An antibody Fv against a heavy-metal-associated domain

The target was a heavy-metal-associated domain-containing protein, or possibly a single domain of one, and the binder was an antibody Fv with a heavy chain (HC) and a light chain (LC).

Target: MKKKFKLEDLDCANCAAKMEDAIKKIPGVNDASVSFMTQKMSIDAEDAKFDEIMKEVVAVCAKVEPDCKILF

Starting design: VH: QVQLQQPGAELVKPGASVKLSCKASGYTFTNYWMNWVKQRPGQGLEWIGNIFTYFGLTHYNEKFKNKATLTVDTSSSTAYMQLSSLTSDDSAVYYCANRLHKRIYWGQGTLVTVSA VL: DIVMTQAAPSVPVTPGESVSISCRSSKSLLSHNGKSRLYWFLQRPGQSPQLLIYRASNRDSGVPDRFSGSGSGTAFTLRISRVEAEDVGVYYCLQNLGLLYTFGAGTKLELK

The two are predicted to dock like this:
């Protein structure tokens, strides 16, 4: 399953790269992208576990950039 | 016009539990973390924990993990904190606070008084 | 655990003068964007805390320019120039590096 999300307050390209790298390490994530320029992310992950994976995505992104919000 | 509405006071007995509410308005409730903070009379601020309102994902200060339970009701845009096994040390003002658009908004606080 | 230390529990000041309030962290608060995750709040008597400074040096909207934050890493300062009576209260620093937050013990600003 592939879904896109708008982001709020993603303040630097390095932050985006760190978030993307952290998301790619989550078990069940097939691919991910985080764009500073467009303020969006894309997550491709296992359908059956997608909601649980998104919980971990929220947690890892908050560790990298607490001010950045994922808009569901 | 972001607002966090909390009841002014709660009087409770030792050993009981209390569930404190924080009703949010003026923003999209489900996209943000809600924080809870304790302040005993004449004392400083202590962070209790937070909750991501879309998933109910929680993080606790270790000091409070066996005292406080954070939940949300997204249909009413309300965050809750339950305090269990109340003692006089739990008598305090409890704030909810959120961070959005790089700003922090605070509720007015609920004064919890634990008294026999 | 990150420990936040405000060494001065109170600071007396004469109106019109300047004051500095210090905060130290046990661990660097630098994040990936090169900014320190350090916040300053004022709690006036009988009120909820009010955000003054975010990310060590950025004033929140509506905060007078006589308030300024400085410092990086582990040592931070809030400066208040031309102190006014309305500045009385307790000043707290907060760290939010990652998911766990901690406040300093607070520094009370008192008029002489």
């Amino acid at each position: 399953m592939k879904k896109k999300f708008k982001l709020e307050d993603l303040d630097c390209a390095n932050c985006a790269a760190k978030m993307e790298d952290a998301i790619k390490k989550i078990p069940g994530v097939n691919d991910a992208s985080v764009s500073f320029m467009t303020q969006k992310m894309s997550i491709d992950a296992e359908d059956a576990k997608f909601d649980e994976i998104m919980k971990e995505v929220v947690a890892v992104c908050a560790k990298v950039e607490p001010d950045c919000k994922i808009l569901f | 016009q972001v607002q966090l509405q909390q009841p002014g006071a709660e009087l409770v007995k030792p050993g009981a539990s209390v569930k404190l509410s924080c009703k949010a308005s003026g923003y999209t409730f489900t996209n943000y973390w809600m924080n809870w903070v304790k302040q005993r009379p004449g004392q400083g601020l202590e962070w209790i924990g937070n909750i991501f309102t879309y998933f109910g994902l929680t993080h606790y200060n270790e000091k409070f993990k066996n005292k406080a339970t954070l939940t949300v009701d997204t249909s009413s845009s309300t965050a809750y904190m339950q305090l269990s096994s109340l003692t006089s040390d739990d008598s305090a003002v409890y704030y909810c606070a959120n961070r959005l658009h790089k700003r922090i908004y605070w509720g007015q606080g609920t004064l919890v008084t634990v008294s026999a | 655990d990150i420990v936040m230390t405000q060494a001065a529990p109170s600071v007396p000041v004469t109106p019109g003068e300047s004051v500095s309030i210090s905060c130290r962290s046990s661990k660097s608060l630098l994040s990936h964007n090169g900014k320190s995750r350090l916040y300053w709040f004022l709690q006036r008597p009988g009120q909820s805390p009010q955000l003054l400074i975010y990310r060590a040096s950025n004033r929140d909207s509506g905060v007078p320019d006589r308030f300024s934050g400085s410092g990086s890493g582990t040592a931070f300062t809030l400066r208040i120039s031309r102190v006014e009576a309305e500045d009385v209260g307790v000043y707290y620093c907060l760290q939010n590096l990652g998911l766990l937050y901690t406040f300093g013990a607070g520094t009370k600003l008192e008029l002489k």

The site combined an acidic patch (E8, D9, D11, E65 and D67) with a more hydrophobic surface running from a helix bearing M54, V58 and A62 to the C-terminal F72. Antibody residues are marked HC or LC below, and unmarked ones belong to the target. Numbering is sequential along each chain and follows no antibody scheme.

None of these binders was made or assayed, so every structure and binding effect is a prediction. Each step tried one replacement on the baseline, the best design up to that point.

Step 1. HC K102D was expected to reduce affinity sharply. The lysine, in CDR-H3, had rested against D9 and formed a salt bridge with D11. With aspartate there, the complex could not be modelled reliably, so its contacts were unknown. Putting a negative charge among the target's carboxylates probably turned attraction into repulsion. The starting design remained the baseline.

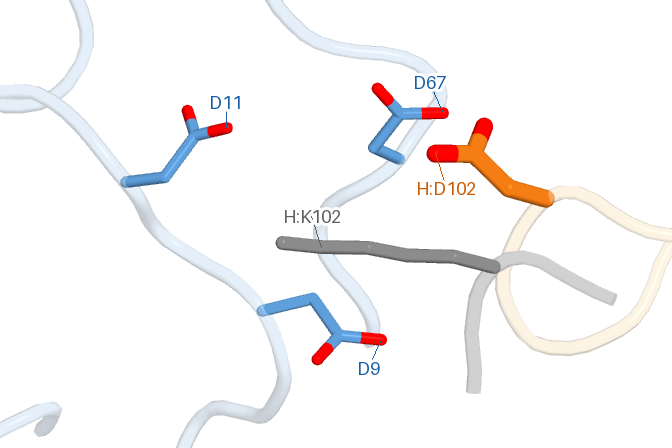
HC K102D near D9, D11 and D67, with the old side chain in gray, the new one in orange and target residues in blue. Here and below, any dashes link polar atoms that lie close in one sampled model; the discussion ignores those that don't recur across predictions.

Step 2. HC T53P was expected to enhance affinity, and it became the baseline. Neither threonine nor proline at this CDR-H2 position touched the target consistently. Elsewhere, HC K102 gained contact with D67, while LC N33 left C12 and LC Y39 lost its hydrogen bond to D67. These shifts did not clearly explain the gain. Proline restricts the backbone, so it may have steadied the loop carrying the aromatic HC F52, Y54 and F55.

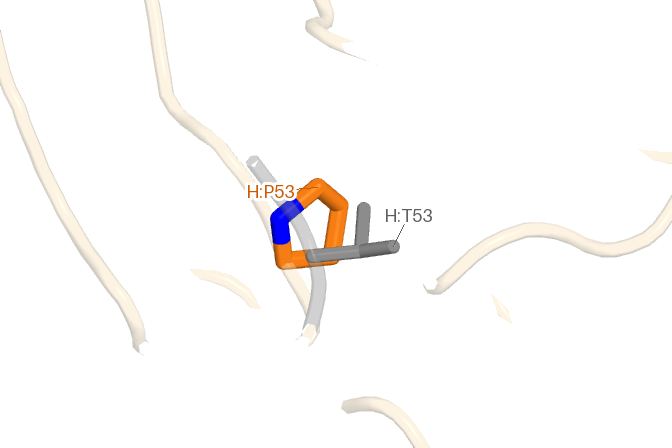
HC T53P, with no target residue close enough to be drawn.

Step 3. With HC Y54I, the prediction was a large loss of affinity, and tyrosine stayed. Both side chains in this CDR-H2 position touched F72, and LC N33 even regained its contact with C12, so the contacts alone did not account for the result. A flat ring may have suited the ring of F72 better than a branched aliphatic group did.

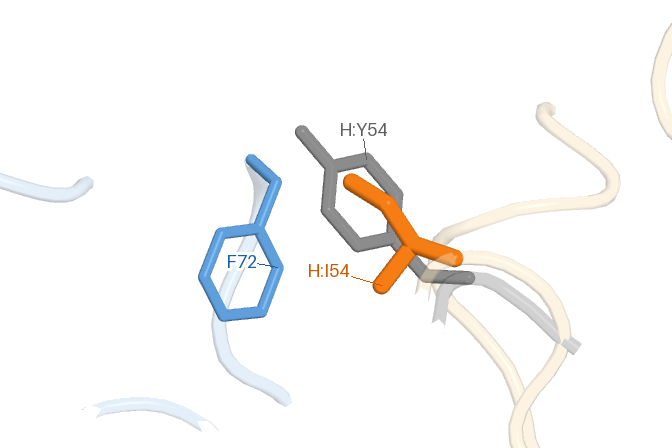
HC Y54I beside F72.

Step 4. LC G98S was expected to leave affinity about the same and was not kept. The CDR-L3 glycine had only grazed A62, K63 and P66, and serine found no lasting partner. LC N33 picked up C12, while HC R99 lost contact with P66 and HC K102 with D67. The added hydroxyl seemed to have nothing useful to do at this edge of the interface.

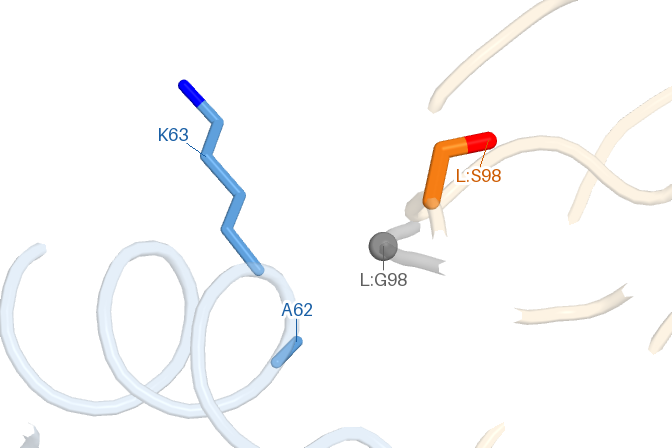
LC G98S near A62 and K63.

Step 5. HC K102R made little difference to expected affinity, so the baseline held. Like lysine, arginine lay against D9 and D67 and formed a salt bridge with D11, and it added another with D9. That extra pairing brought no evident benefit, perhaps because charged groups must give up favorable contacts with water in order to meet.

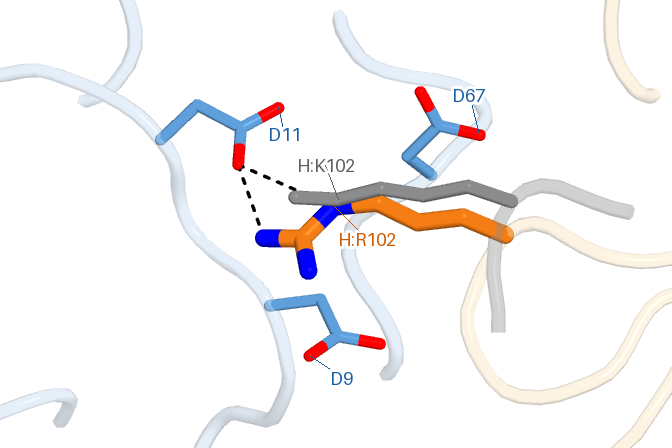
HC K102R among D9, D11 and D67.

Step 6. An increase in affinity was expected from HC K102Y, which was carried forward. Tyrosine gave up the salt bridge to D11 but lay across D9, D11 and D67 and hydrogen-bonded to D11. Next door, HC H101 gained a hydrogen bond to D9. Acidic as this patch was, a broad neutral ring apparently served it better than a flexible cation, possibly by covering the surface with less loss of side-chain freedom.

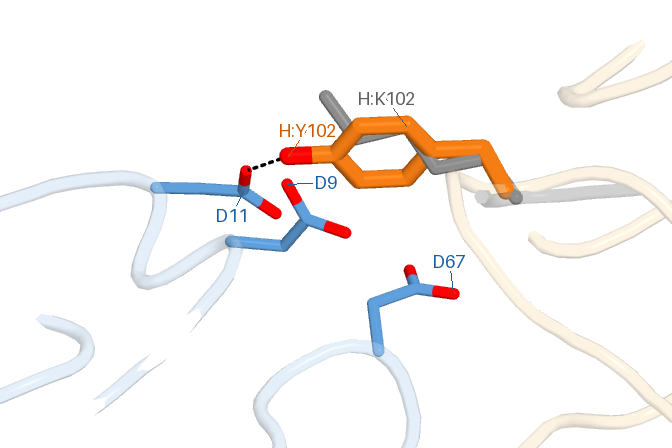
HC K102Y among D9, D11 and D67.

Step 7. HC R99L was expected to enhance affinity and joined HC T53P + K102Y in the baseline. The CDR-H3 arginine had touched P66 and formed a salt bridge with D67, but it also sat near the positively charged K69. Leucine kept only the P66 contact, and LC N33 stopped resting against D11. Relief from repulsion, together with a nonpolar partner for the proline ring, plausibly outweighed the lost salt bridge.

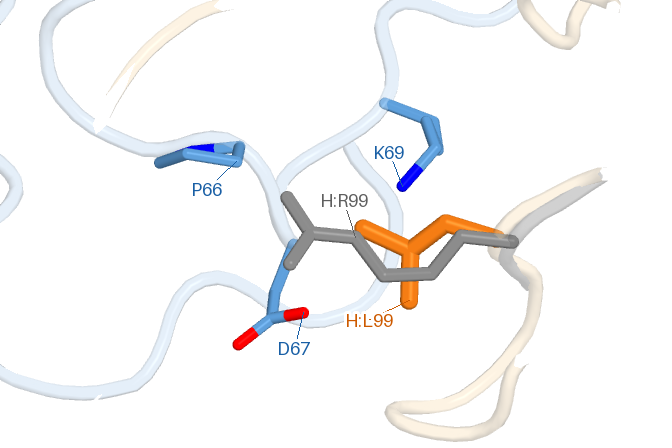
HC R99L near P66, D67 and K69.

Step 8. LC R37D was expected to reduce affinity and was dropped. This CDR-L1 arginine had also leaned on P66 and paired with D67. Aspartate did neither and placed its own negative charge near D67. LC H32 lost a hydrogen bond to E65 as well, although LC N33 regained contact with D11. The charge reversal was the likely cause, but this replacement could not separate lost attraction from added repulsion.

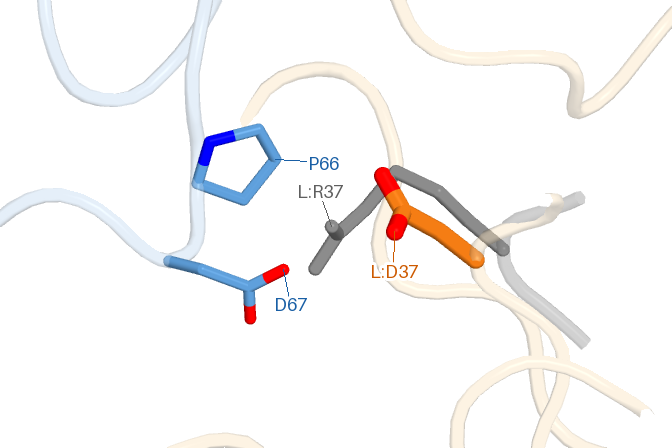
LC R37D near P66 and D67.

Step 9. A steep fall in affinity was expected for HC F55L, leaving the baseline as it was. The CDR-H2 phenylalanine had spanned M54, K55 and V58 on the helix and also reached F72, whereas leucine touched only K55 and V58. Farther away, HC Y102 lost its hold on D11, LC S31 replaced LC H32 as the hydrogen-bond partner of E65, and LC N33 met C12. Leucine seemed too small to fill the space between the helix and the C-terminus.

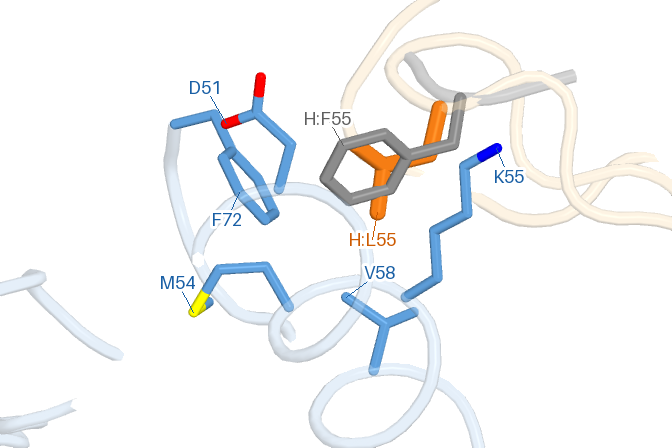
HC F55L with D51, M54, K55, V58 and F72.

Step 10. HC F55I was expected to reduce affinity greatly, and it was set aside. Isoleucine likewise kept K55 and V58 but missed M54 and F72. LC H32 lost its hydrogen bonds to N14 and E65, and new contacts from HC L57 to A59, LC S31 to E65 and LC N33 to C12 did not compensate. Both aliphatic replacements lost the same partners, suggesting that the ring's reach and shape mattered beyond hydrophobicity alone.

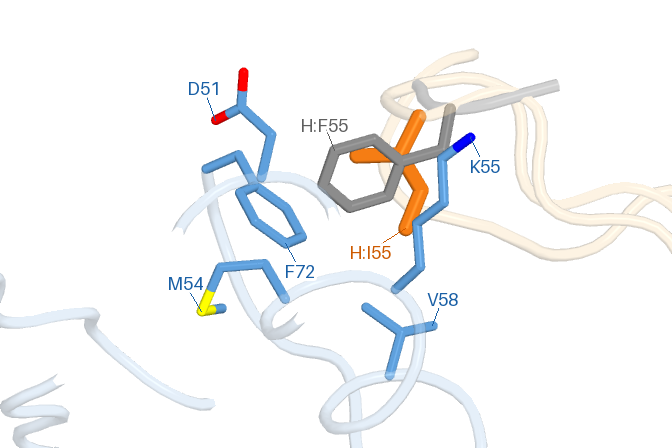
HC F55I with D51, M54, K55, V58 and F72.

Step 11. For LC S31G, no real change in affinity was expected, and serine was retained. This CDR-L1 residue had only brushed E65 in the baseline, and glycine made no regular contact. The side chain appeared to contribute little.

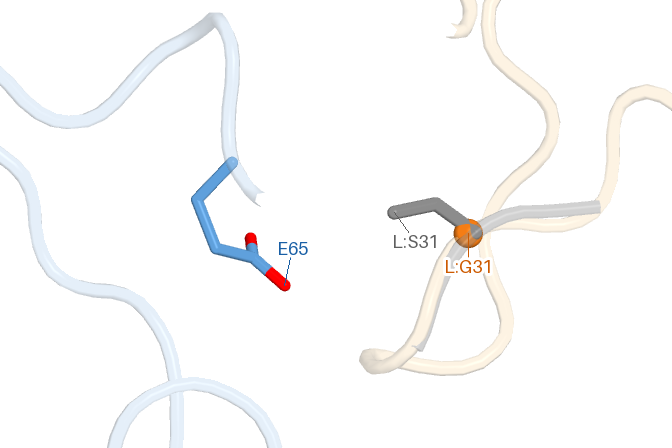
LC S31G near E65.

Step 12. HC Y102F left expected affinity essentially unchanged and was not adopted. Phenylalanine still covered D9, D11 and D67 but could not hydrogen-bond to D11. Meanwhile, LC S31 gained a hydrogen bond to E65 and LC N33 touched C12. Since only the hydroxyl had been removed, the ring was probably the main source of the benefit in step 6.

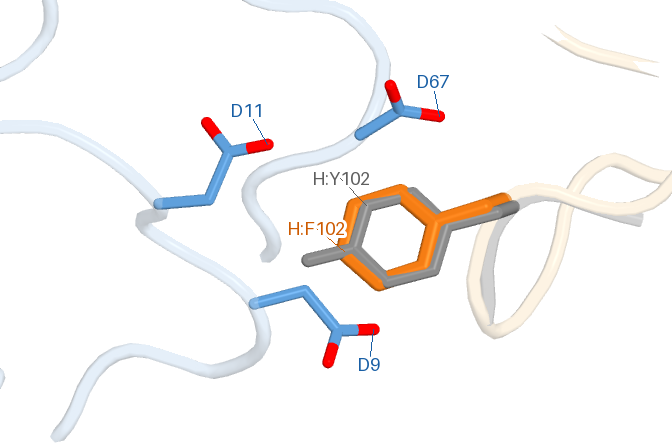
HC Y102F among D9, D11 and D67.

Step 13. LC L99F was expected to bind about as well as the baseline, which stayed in place. In CDR-L3, phenylalanine met A62 and K63 just as leucine had, and the only gain was between LC N33 and C12. The larger side chain apparently found no further helix surface to use.

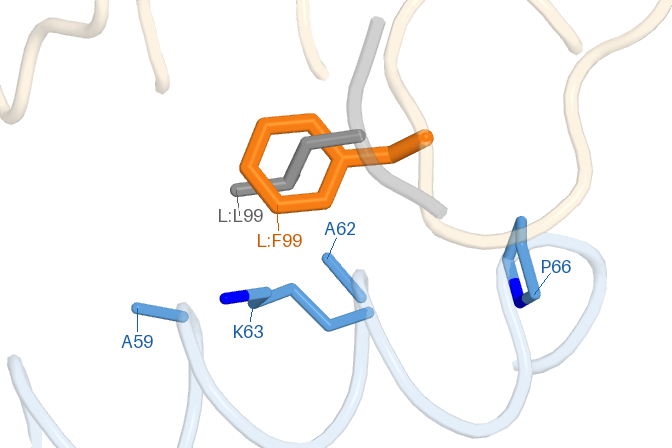
LC L99F near A59, A62, K63 and P66.

Step 14. HC Y54W had no appreciable effect on expected affinity, so tyrosine remained. Tryptophan preserved the contact with F72, and LC N33 again touched C12. Set beside the isoleucine of step 3, this suggested that the position needed an aromatic face but gained nothing from a larger one.

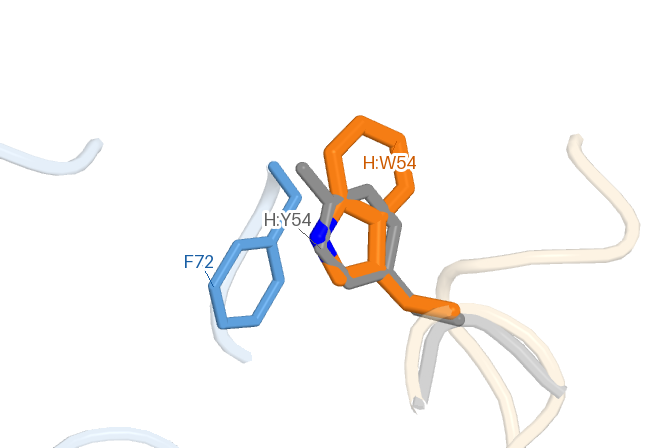
HC Y54W beside F72.

Step 15. With LC L99Q, affinity was expected to hold steady, and the baseline was unchanged. Glutamine kept the contacts with A62 and K63, while LC N33 settled against D11. Aliphatic, aromatic and polar side chains had all fared alike here, as might happen at a partly exposed rim.

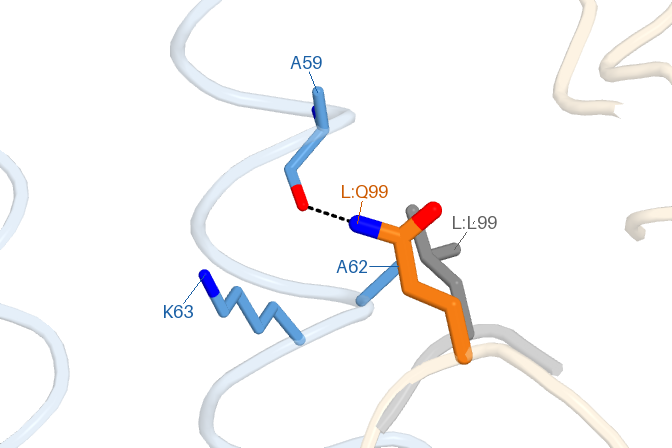
LC L99Q near A59, A62 and K63.

Step 16. HC F52Y was neutral for expected affinity and was not carried forward. Tyrosine lay against V58 and F72 as the CDR-H2 phenylalanine had, and its hydroxyl found no hydrogen-bond partner on the target. The shared ring presumably did the work in both.

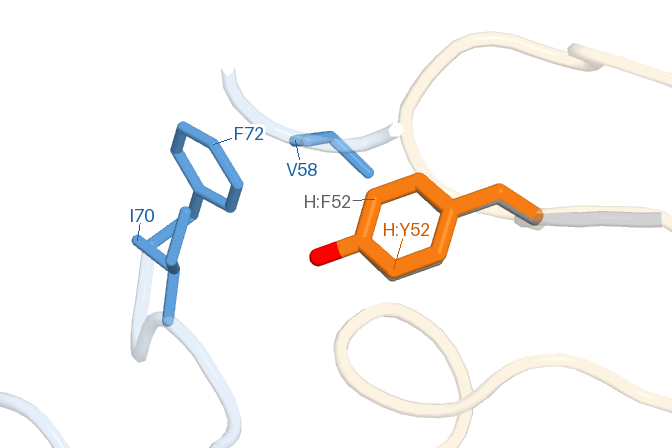
HC F52Y near V58, I70 and F72.

Step 17. HC Y102T was expected to reduce affinity substantially, and the baseline kept its tyrosine. Threonine touched only D67, giving up D9 and D11. LC N33 gained contacts with D11 and C12, and LC R37 paired with E65, which lost its hydrogen bond to LC H32. A hydroxyl on a short side chain evidently could not replace the reach of a ring.

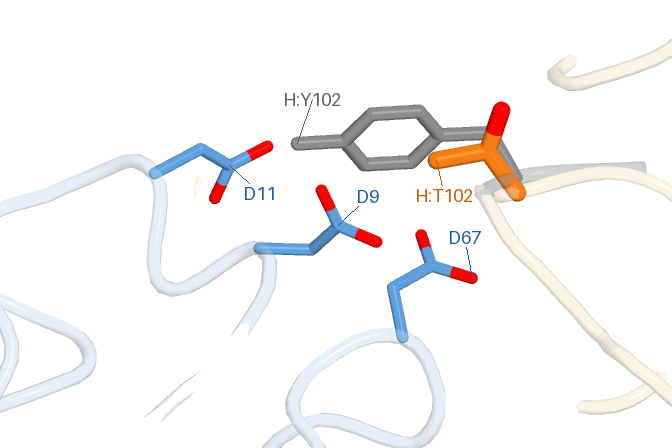
HC Y102T near D9, D11 and D67.

Step 18. HC Y102D brought a large drop in expected affinity and was discarded. Aspartate lost all of tyrosine's contacts and put a negative charge close to D67. LC H32 also lost its hydrogen bonds to N14 and E65, and LC L99 parted from K63. As in step 1, repulsion probably contributed, although the threonine result suggested that being short was already costly.

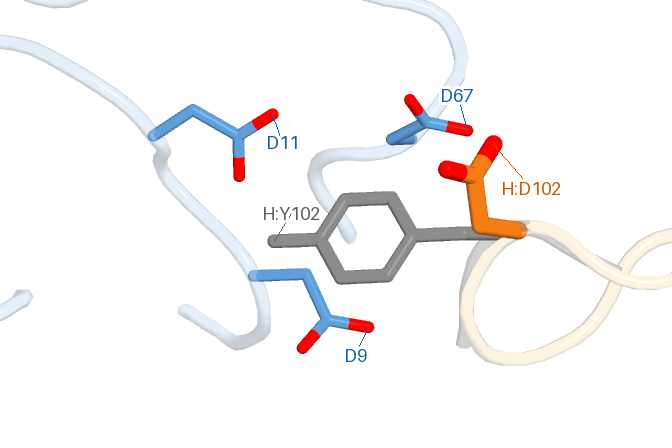
HC Y102D near D9, D11 and D67.

The best design overall was the baseline reached in step 7, HC T53P + R99L + K102Y, with the LC unchanged. Its interface was modelled with confidence, and it was expected to bind far more tightly than the starting design.

Final design: VH: QVQLQQPGAELVKPGASVKLSCKASGYTFTNYWMNWVKQRPGQGLEWIGNIFPYFGLTHYNEKFKNKATLTVDTSSSTAYMQLSSLTSDDSAVYYCANLLHYRIYWGQGTLVTVSA VL: DIVMTQAAPSVPVTPGESVSISCRSSKSLLSHNGKSRLYWFLQRPGQSPQLLIYRASNRDSGVPDRFSGSGSGTAFTLRISRVEAEDVGVYYCLQNLGLLYTFGAGTKLELK

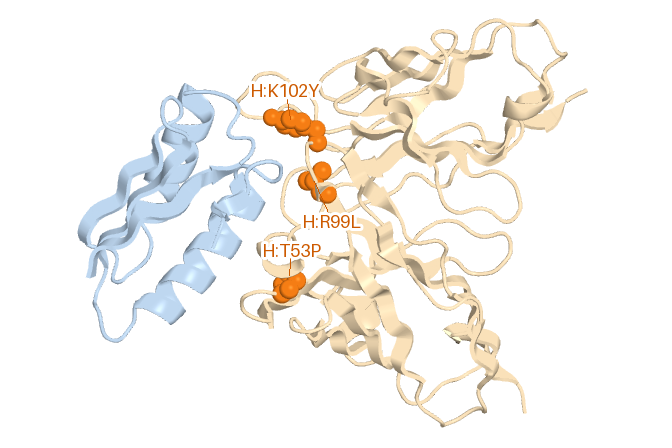
The whole final complex, with the target in pale blue, the binder in pale orange and the side chains that differ from the start as orange spheres.

On the hydrophobic side of this target, the predictions favored aromatic rings from CDR-H2: phenylalanine at HC 55 to span the helix and F72, tyrosine or tryptophan at HC 54, and phenylalanine or tyrosine at HC 52. Proline was preferred at HC 53 despite making no steady contact.

On the acidic side, they favored tyrosine or phenylalanine at HC 102 over lysine or arginine, leucine over arginine at HC 99 beside P66 and K69, and keeping LC R37 opposite D67. HC N31, Y32, W33 and H101 and LC H32 and N33 also contacted the target but were never varied, while LC 31, 98 and 99 tolerated the replacements tried. The choices to avoid, by these predictions, were aliphatic substitutes for the rings at HC 54 and 55, a short side chain at HC 102, and aspartate facing the acidic patch.